# An antibody Fv against the helices and loops of a TrfB domain

The surface covered by the binder lay across the helices and connecting loops of a TrfB transcriptional repressor protein domain-containing protein from Pseudomonadota. It combined arginine side chains, patches of leucine and isoleucine, a few acidic groups and stretches of exposed backbone. All structures and outcomes described here were computed, and none was measured experimentally.

The target sequence was: MAKTPTMTADEFEALRPRLRRLALDTVDIARAVLVDGMTPPDVAARYGMTRQRVHGIVKRFRAAAQEVPTGWRRVEVWLPPEMAAQVKAMADKARSDHASSGSSGVSE

The starting Fv was: VH: QITLKESGPTLVKPTQTLTLTCTVSGFSLTSYTVHWIRQPPGKALEWLGVIYEKGQIGYNAAFMSRLTITKDNSKNQVVLTMNNMDPVDTATYYCARSEPGRGAFDYWGQGTLVTVSS VL: DIQMTQSPSSLSASVGDRVTITCKASQDVTYSLAWYQQKPGKAPKLLIYDATALYTGVPDRFSGSGYGTDFTFTISSLQPEDIATYFCQQYFFYPPTFGQGTKLEIK

This is the structural model for those sequences.
């Protein structure tokens, strides 16, 4: 059994508003997997639902996290390993900052 | 035996306040969510709101300004209050339960028809 | 609000026929979709939840499939007691929303 959270609670809350008015159950299931690191089988068993639904919800949240804003450019270059890590961190931060700014004012 | 039963007035005049009580049996309000749903004659079901097992409330934004949902766990009762009734609010009103996390409604009351007219 | 559109709005079939009803959501609701049976003057009964899962005690001639925006409800062999209106309902978003229903009659 492995507990593998994929985002912080702060990142999760910044992501939620990109998916308009979610049912609270939808939010709770997504948080259990993405923040608390529960496996989809464990969440399904705990809440009396199908693994299929758990996977579908998580997939929808991950898709929202990967959304590319208008005006951004794709860059493809060769870099030394340390610089490649820095560029990736910059890209991750830019996506995170965009998710936060586009999401203000929605909570449910 | 799991049951839900709606009770309250069947005729309401425009502008009056509707109060409906859902009395449950066979399960605890601390373990299940209870929802209010209505069905206008010949039309699709409309969800009104929910009160969660822990007491959190969600309302349909279309009705939010006119709705209050409360519960009394010890009396096994969930109460819907809807202000400023209008003839378009004529419908059969149901309470229904769901397991936390499920989202689908496994047990429903038989419903009560509320007619709003002069 | 998420619009749920069912097809057809009514349908006539013979005992033993395979019956198919579709439901389309205006946005991606994942597997968060249920199917209900409602007989005249009665409350709906849950048949299928999470798009594909059969609710306890429901006969296995009822089934559901689909994901996202396009969903299908099937009765593999129609029985006389299946005369009813059938509804889909999404529960990924608030408010949960219902299809307008499909009235099923037997020839």

Residues were numbered sequentially along each chain, and those labelled heavy or light belong to the binder. Each trial made one swap in the incumbent, the best design up to that point, and was judged against it.

## The rim of the interface

The first trial made the swap light Thr30→Asp in CDR-L1, where the threonine had rested against target Gly56 and Arg60. Predicted binding improved, and the variant became the incumbent. The aspartate kept the contact with Gly56 but not with Arg60, so direct contacts did not explain the gain. A negative charge near target Arg53 and Arg60 may have supplied a longer-range attraction.

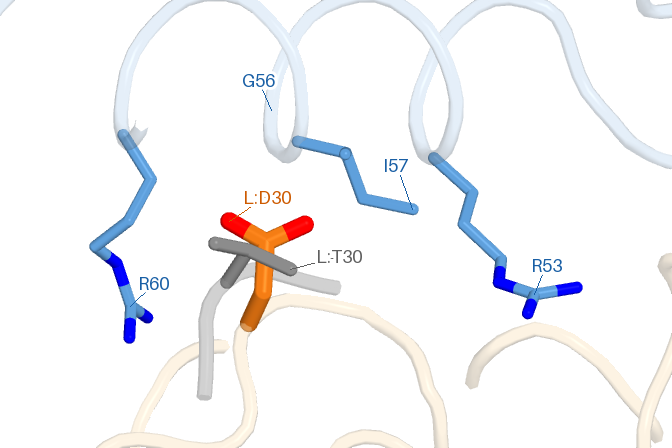
Light Thr30→Asp, with the old side chain in gray, the new one in orange, and target Arg53, Gly56, Ile57 and Arg60 in blue. Each close-up shows one of several predicted models, with close polar atoms joined by dashes; only those that persist from model to model count as bonds in the text.

Heavy Gly103→Arg replaced a CDR-H3 glycine that had only grazed target Asp25. This variant scored below the incumbent. The arginine hydrogen-bonded to the backbone of target Gly48, but the backbone bond from heavy Arg102 to target Arg53 disappeared. Heavy Tyr52 and light Tyr94 also lost their packing against target Asp25 and Ala23, respectively. Accommodating the long side chain probably cost more than its new bond returned.

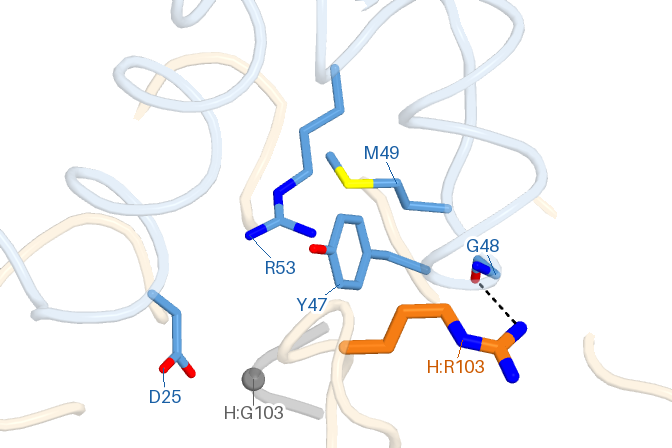
Heavy Gly103→Arg beside target Asp25, Gly48 and Arg53.

In CDR-L2, light Thr52→Glu altered a residue in marginal contact with target Gln52. Predicted binding was essentially unchanged, and the swap was not retained. The glutamate formed a hydrogen bond to Gln52, but such a bond at the rim may be worth little more than the bonds to water that it replaces.

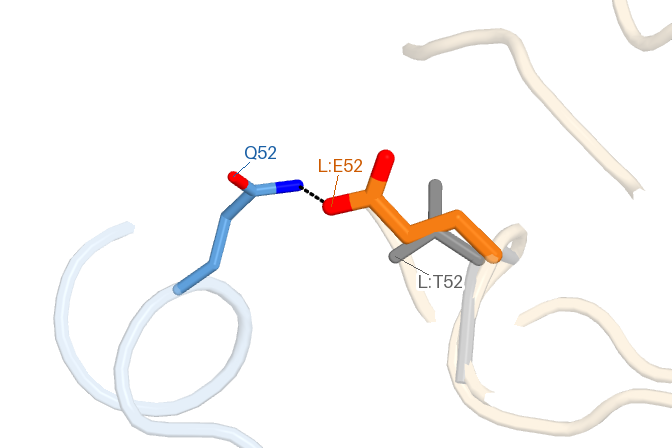
Light Thr52→Glu with target Gln52.

Light Val29→Glu changed a CDR-L1 residue that had lain just within reach of target Arg60. The swap was predicted to be harmful. Glutamate engaged the arginine no better than valine had, and formed no salt bridge. The contacts offered no explanation, although a hydrophobic residue here often faces inward and supports the loop, a role poorly suited to a charge.

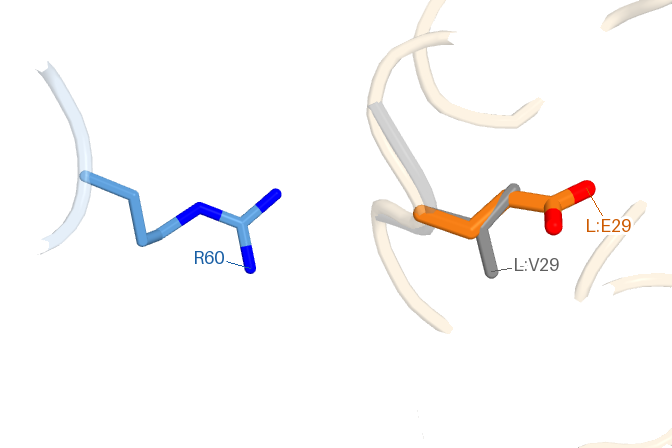
Light Val29→Glu near target Arg60.

## Around target Arg53 and Arg60

Light Ser32→Gly removed a side chain that had hydrogen-bonded to target Arg53. The modelled interface deteriorated. Glycine made no consistent contact with the target, and light Phe92 lost its packing against target Ile57. The serine hydroxyl probably helped to position the arginine, while the added flexibility of glycine may have loosened the surroundings.

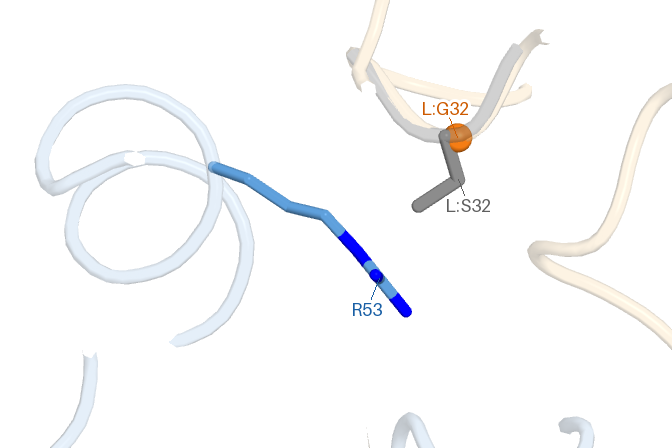
Light Ser32→Gly with target Arg53.

Light Ser32→Asp put a carboxylate in place of the same hydroxyl partner of target Arg53. Predicted binding was greatly reduced. No reliable bound arrangement emerged, so the new contacts could not be read. Although aspartate complements arginine in charge, it is larger than serine and more costly to bury, and may have fitted this site poorly.

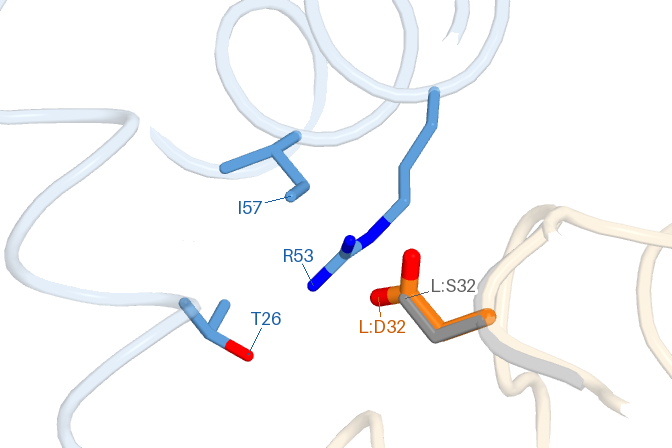
Light Ser32→Asp, laid onto the earlier design's pose, with target Thr26, Arg53 and Ile57.

The next trial made the swap light Phe92→Leu in CDR-L3. The phenylalanine had lain against target Leu22, Thr26, Ile57 and Arg60, with its backbone hydrogen-bonded to target Ala23 and Thr26. The swap was predicted to be harmless, but it did not displace the incumbent. Leucine preserved these contacts except the one with Ile57, while light Asp28 ceased to pack against target Arg60. An aromatic ring was apparently dispensable if the backbone bonds and most of the hydrophobic contact survived.

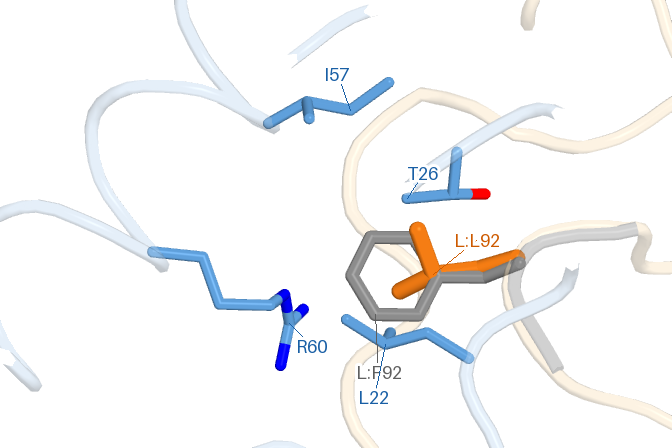
Light Phe92→Leu among target Leu22, Thr26, Ile57 and Arg60.

Heavy Arg102→Glu reversed a charge in CDR-H3. The arginine had bonded through its side chain to the backbone of target Gly48, and through its own backbone to target Arg53. The variant scored far below the incumbent and could not be placed on the target with confidence. Arginine can donate a hydrogen bond to a backbone carbonyl whereas a carboxylate cannot, which plausibly contributed to the loss.

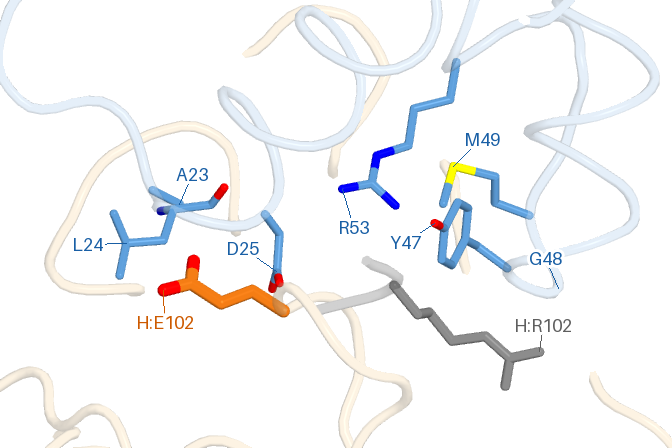
Heavy Arg102→Glu, superimposed on the earlier design's pose, with target Asp25, Gly48 and Arg53.

Light Phe92→Trp enlarged the ring that had covered target Leu22, Thr26, Ile57 and Arg60. Predicted binding was reduced. Tryptophan retained the packing and backbone bonds, and heavy Glu99 gained a hydrogen bond to the backbone of target Gly48. However, light Asp28 lost its backbone bond, packing and salt bridge with target Arg60. Given that leucine had been tolerated, the extra bulk probably disturbed this neighbouring pair.

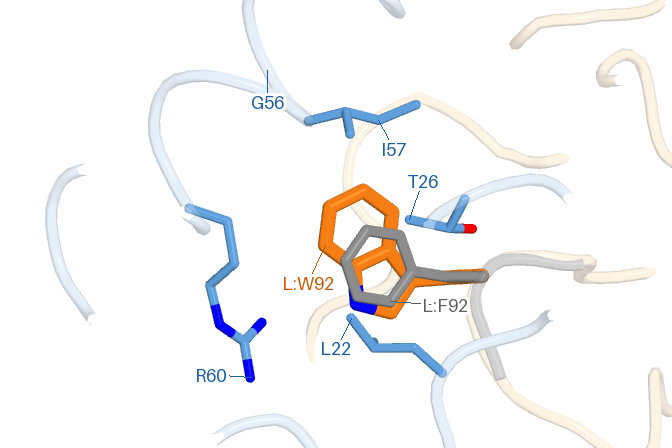
Light Phe92→Trp among target Leu22, Thr26, Ile57 and Arg60.

Light Asp28→Tyr replaced the CDR-L1 residue that had held target Arg60 through a salt bridge, packing and a backbone hydrogen bond. The modelled interface deteriorated sharply, leaving no dependable pose. Tyrosine can stack against arginine but cannot balance its charge, so the missing carboxylate, perhaps together with the added bulk, was the likely cause.

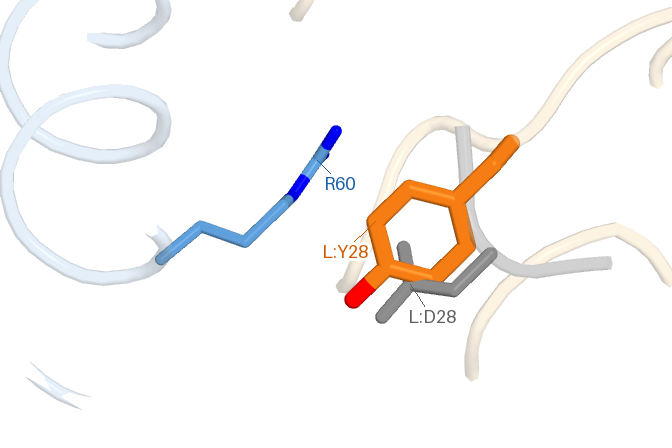
Light Asp28→Tyr beside target Arg60.

## The target loops at Leu22 and Thr50

Light Phe93→Ile exchanged a CDR-L3 ring that had leaned on target Arg21 and Leu22 for a branched aliphatic group. The swap was predicted to be very harmful, and the position of the Fv became uncertain. Hydrophobicity alone seemed insufficient here. A flat ring may cover this target loop in a way that the shorter, β-branched isoleucine cannot.

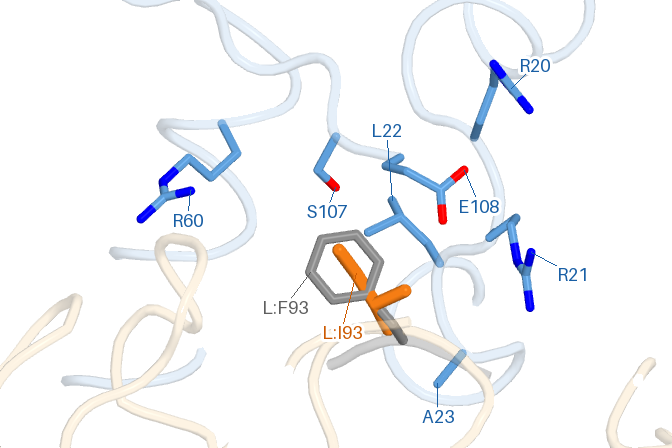
Light Phe93→Ile with target Arg20, Arg21, Leu22 and Ala23.

Light Asp50→Ile concerned a CDR-L2 residue packed against target Thr50 and Arg53. The aspartate had hydrogen-bonded to the side chain and backbone of that threonine and formed a salt bridge with the arginine. Predicted binding fell steeply, and no convincing complex was obtained. Isoleucine could supply none of these polar interactions and probably left the target's donors without a partner.

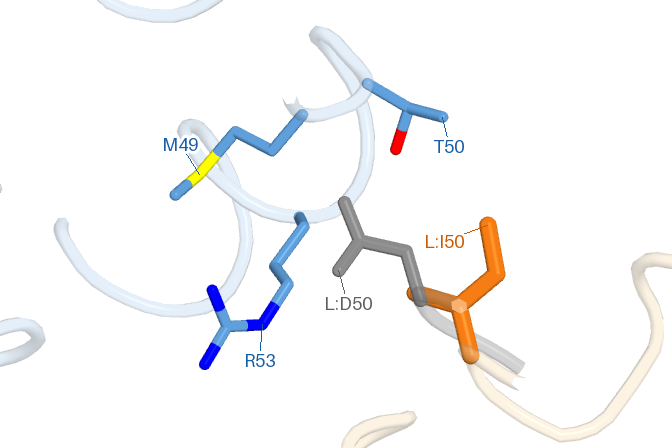
Light Asp50→Ile beside target Met49, Thr50 and Arg53.

Light Asp50→Phe substituted an aromatic ring for the same carboxylate linking target Thr50 and Arg53. This variant also scored far below the incumbent, again without a trustworthy pose. Any attraction between ring and arginine was apparently no substitute. Together, the two swaps suggested a need for a compact, charged hydrogen-bond acceptor.

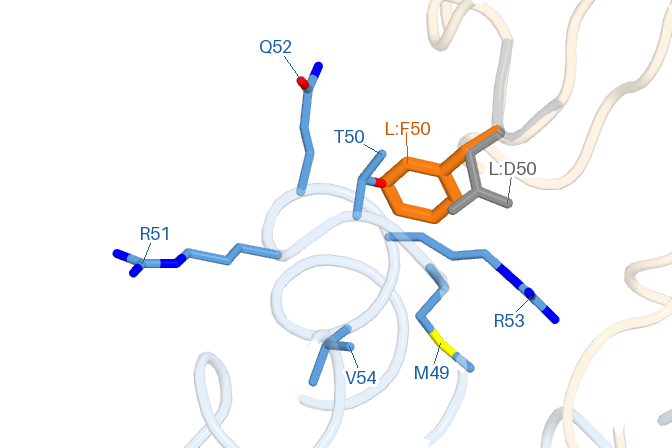
Light Asp50→Phe, placed on the earlier design's pose, with target Thr50, Gln52 and Arg53.

Light Phe93→Asp introduced an acid where the ring had met target Arg21 and Leu22. The modelled interface deteriorated severely. Aspartate still touched Arg21 and formed a salt bridge with target Arg60, but it no longer reached Leu22. New hydrogen bonds involving backbone atoms appeared elsewhere, while light Asp28 lost its backbone bond and packing with Arg60, and heavy Tyr52 its bond to target Asp25. As with isoleucine, loss of the ring's broad contact was the likeliest explanation.

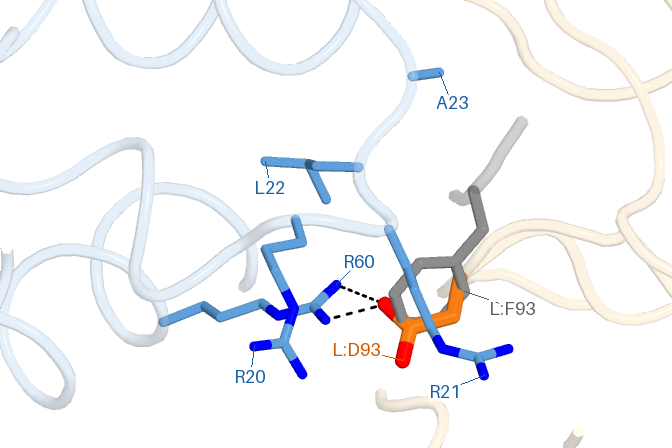
Light Phe93→Asp with target Arg21, Leu22 and Arg60.

## The surface between target Asp25 and Arg53

Heavy Gly101→Leu added a side chain to a CDR-H3 residue whose backbone had hydrogen-bonded to target Asp25 and Arg53. The variant scored above the incumbent and replaced it, carrying light Asp30 forward. Leucine settled against target Asp28, Ile29, Tyr47 and Met49 and kept the backbone bond to Arg53, while heavy Arg102 gained packing against target Gly48. Covering this largely hydrophobic patch probably outweighed the losses at target Asp25, namely the backbone bond and the packing of heavy Tyr52.

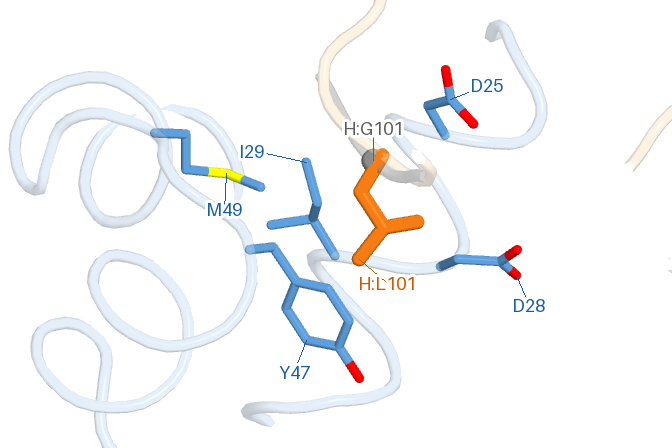
Heavy Gly101→Leu among target Asp25, Asp28, Ile29, Tyr47 and Met49.

Light Ser32→Asp was then repeated in the new incumbent, again replacing the serine bonded to target Arg53. Predicted binding was once more greatly reduced. The aspartate formed salt bridges with target Arg53 and Arg60, but in a shifted pose. Heavy Leu101 came away from target Asp28, Ile29 and Tyr47, and heavy Glu53 approached the like charge of target Asp25. The carboxylate seemingly could be satisfied only at the expense of the wider fit.

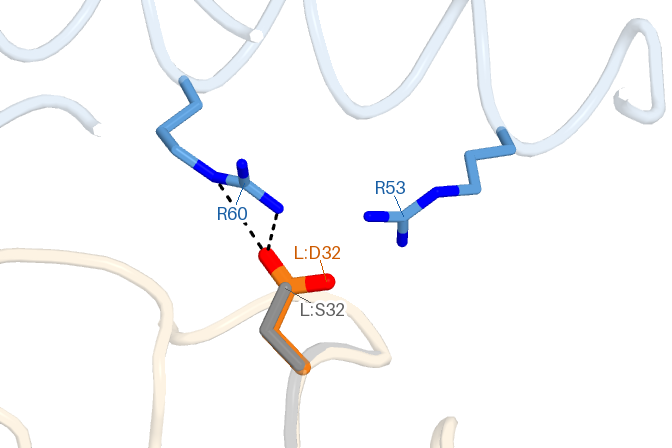
Light Ser32→Asp with target Arg53 and Arg60, the old binder laid onto the new pose.

Light Tyr91→Ala truncated a CDR-L3 side chain that had pressed against target Arg53. The result scored far below the incumbent. Alanine merely brushed target Ala23 and Thr26, and heavy Arg102 lost its packing against target Gly48. The tyrosine had probably braced the target arginine among its polar partners, and its removal may have left a cavity.

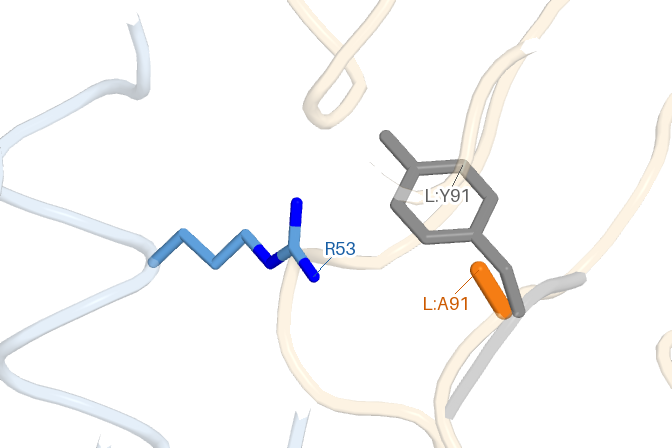
Light Tyr91→Ala beside target Arg53.

## The interface as a whole

The best design combined light Thr30→Asp with heavy Gly101→Leu. It scored far above the starting Fv, and its interface was predicted with confidence.

Its sequence was: VH: QITLKESGPTLVKPTQTLTLTCTVSGFSLTSYTVHWIRQPPGKALEWLGVIYEKGQIGYNAAFMSRLTITKDNSKNQVVLTMNNMDPVDTATYYCARSEPLRGAFDYWGQGTLVTVSS VL: DIQMTQSPSSLSASVGDRVTITCKASQDVDYSLAWYQQKPGKAPKLLIYDATALYTGVPDRFSGSGYGTDFTFTISSLQPEDIATYFCQQYFFYPPTFGQGTKLEIK

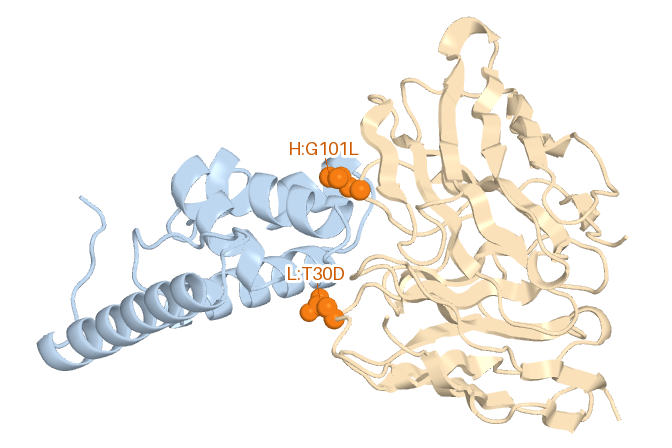
The final complex, with the target in pale blue, the binder in pale orange, and light Asp30 and heavy Leu101 as orange spheres.

The predictions favored a binder that surrounded target Arg53 with an aspartate at light 50, a small neutral hydroxyl at light 32 and an aromatic ring at light 91. Near target Arg60 they favored aspartates at light 28 and 30. The target loop bearing Leu22 was best served by phenylalanine at light 93 and by phenylalanine or leucine at light 92. In the heavy chain, the preferences were leucine at 101, covering target Ile29, Tyr47 and Met49, and an arginine donor at 102 for the backbone of target Gly48.

The predictions argued against adding acids indiscriminately to face this arginine-rich surface, particularly at light 29, 32 and 93 and heavy 102. They also disfavored hydrophobic replacements at light 50, tyrosine at light 28, loss of the hydroxyl at light 32, and loss of the rings at light 91 and 93. Bulky side chains that cost neighbouring residues their contacts, such as tryptophan at light 92 or arginine at heavy 103, were likewise predicted to be best avoided.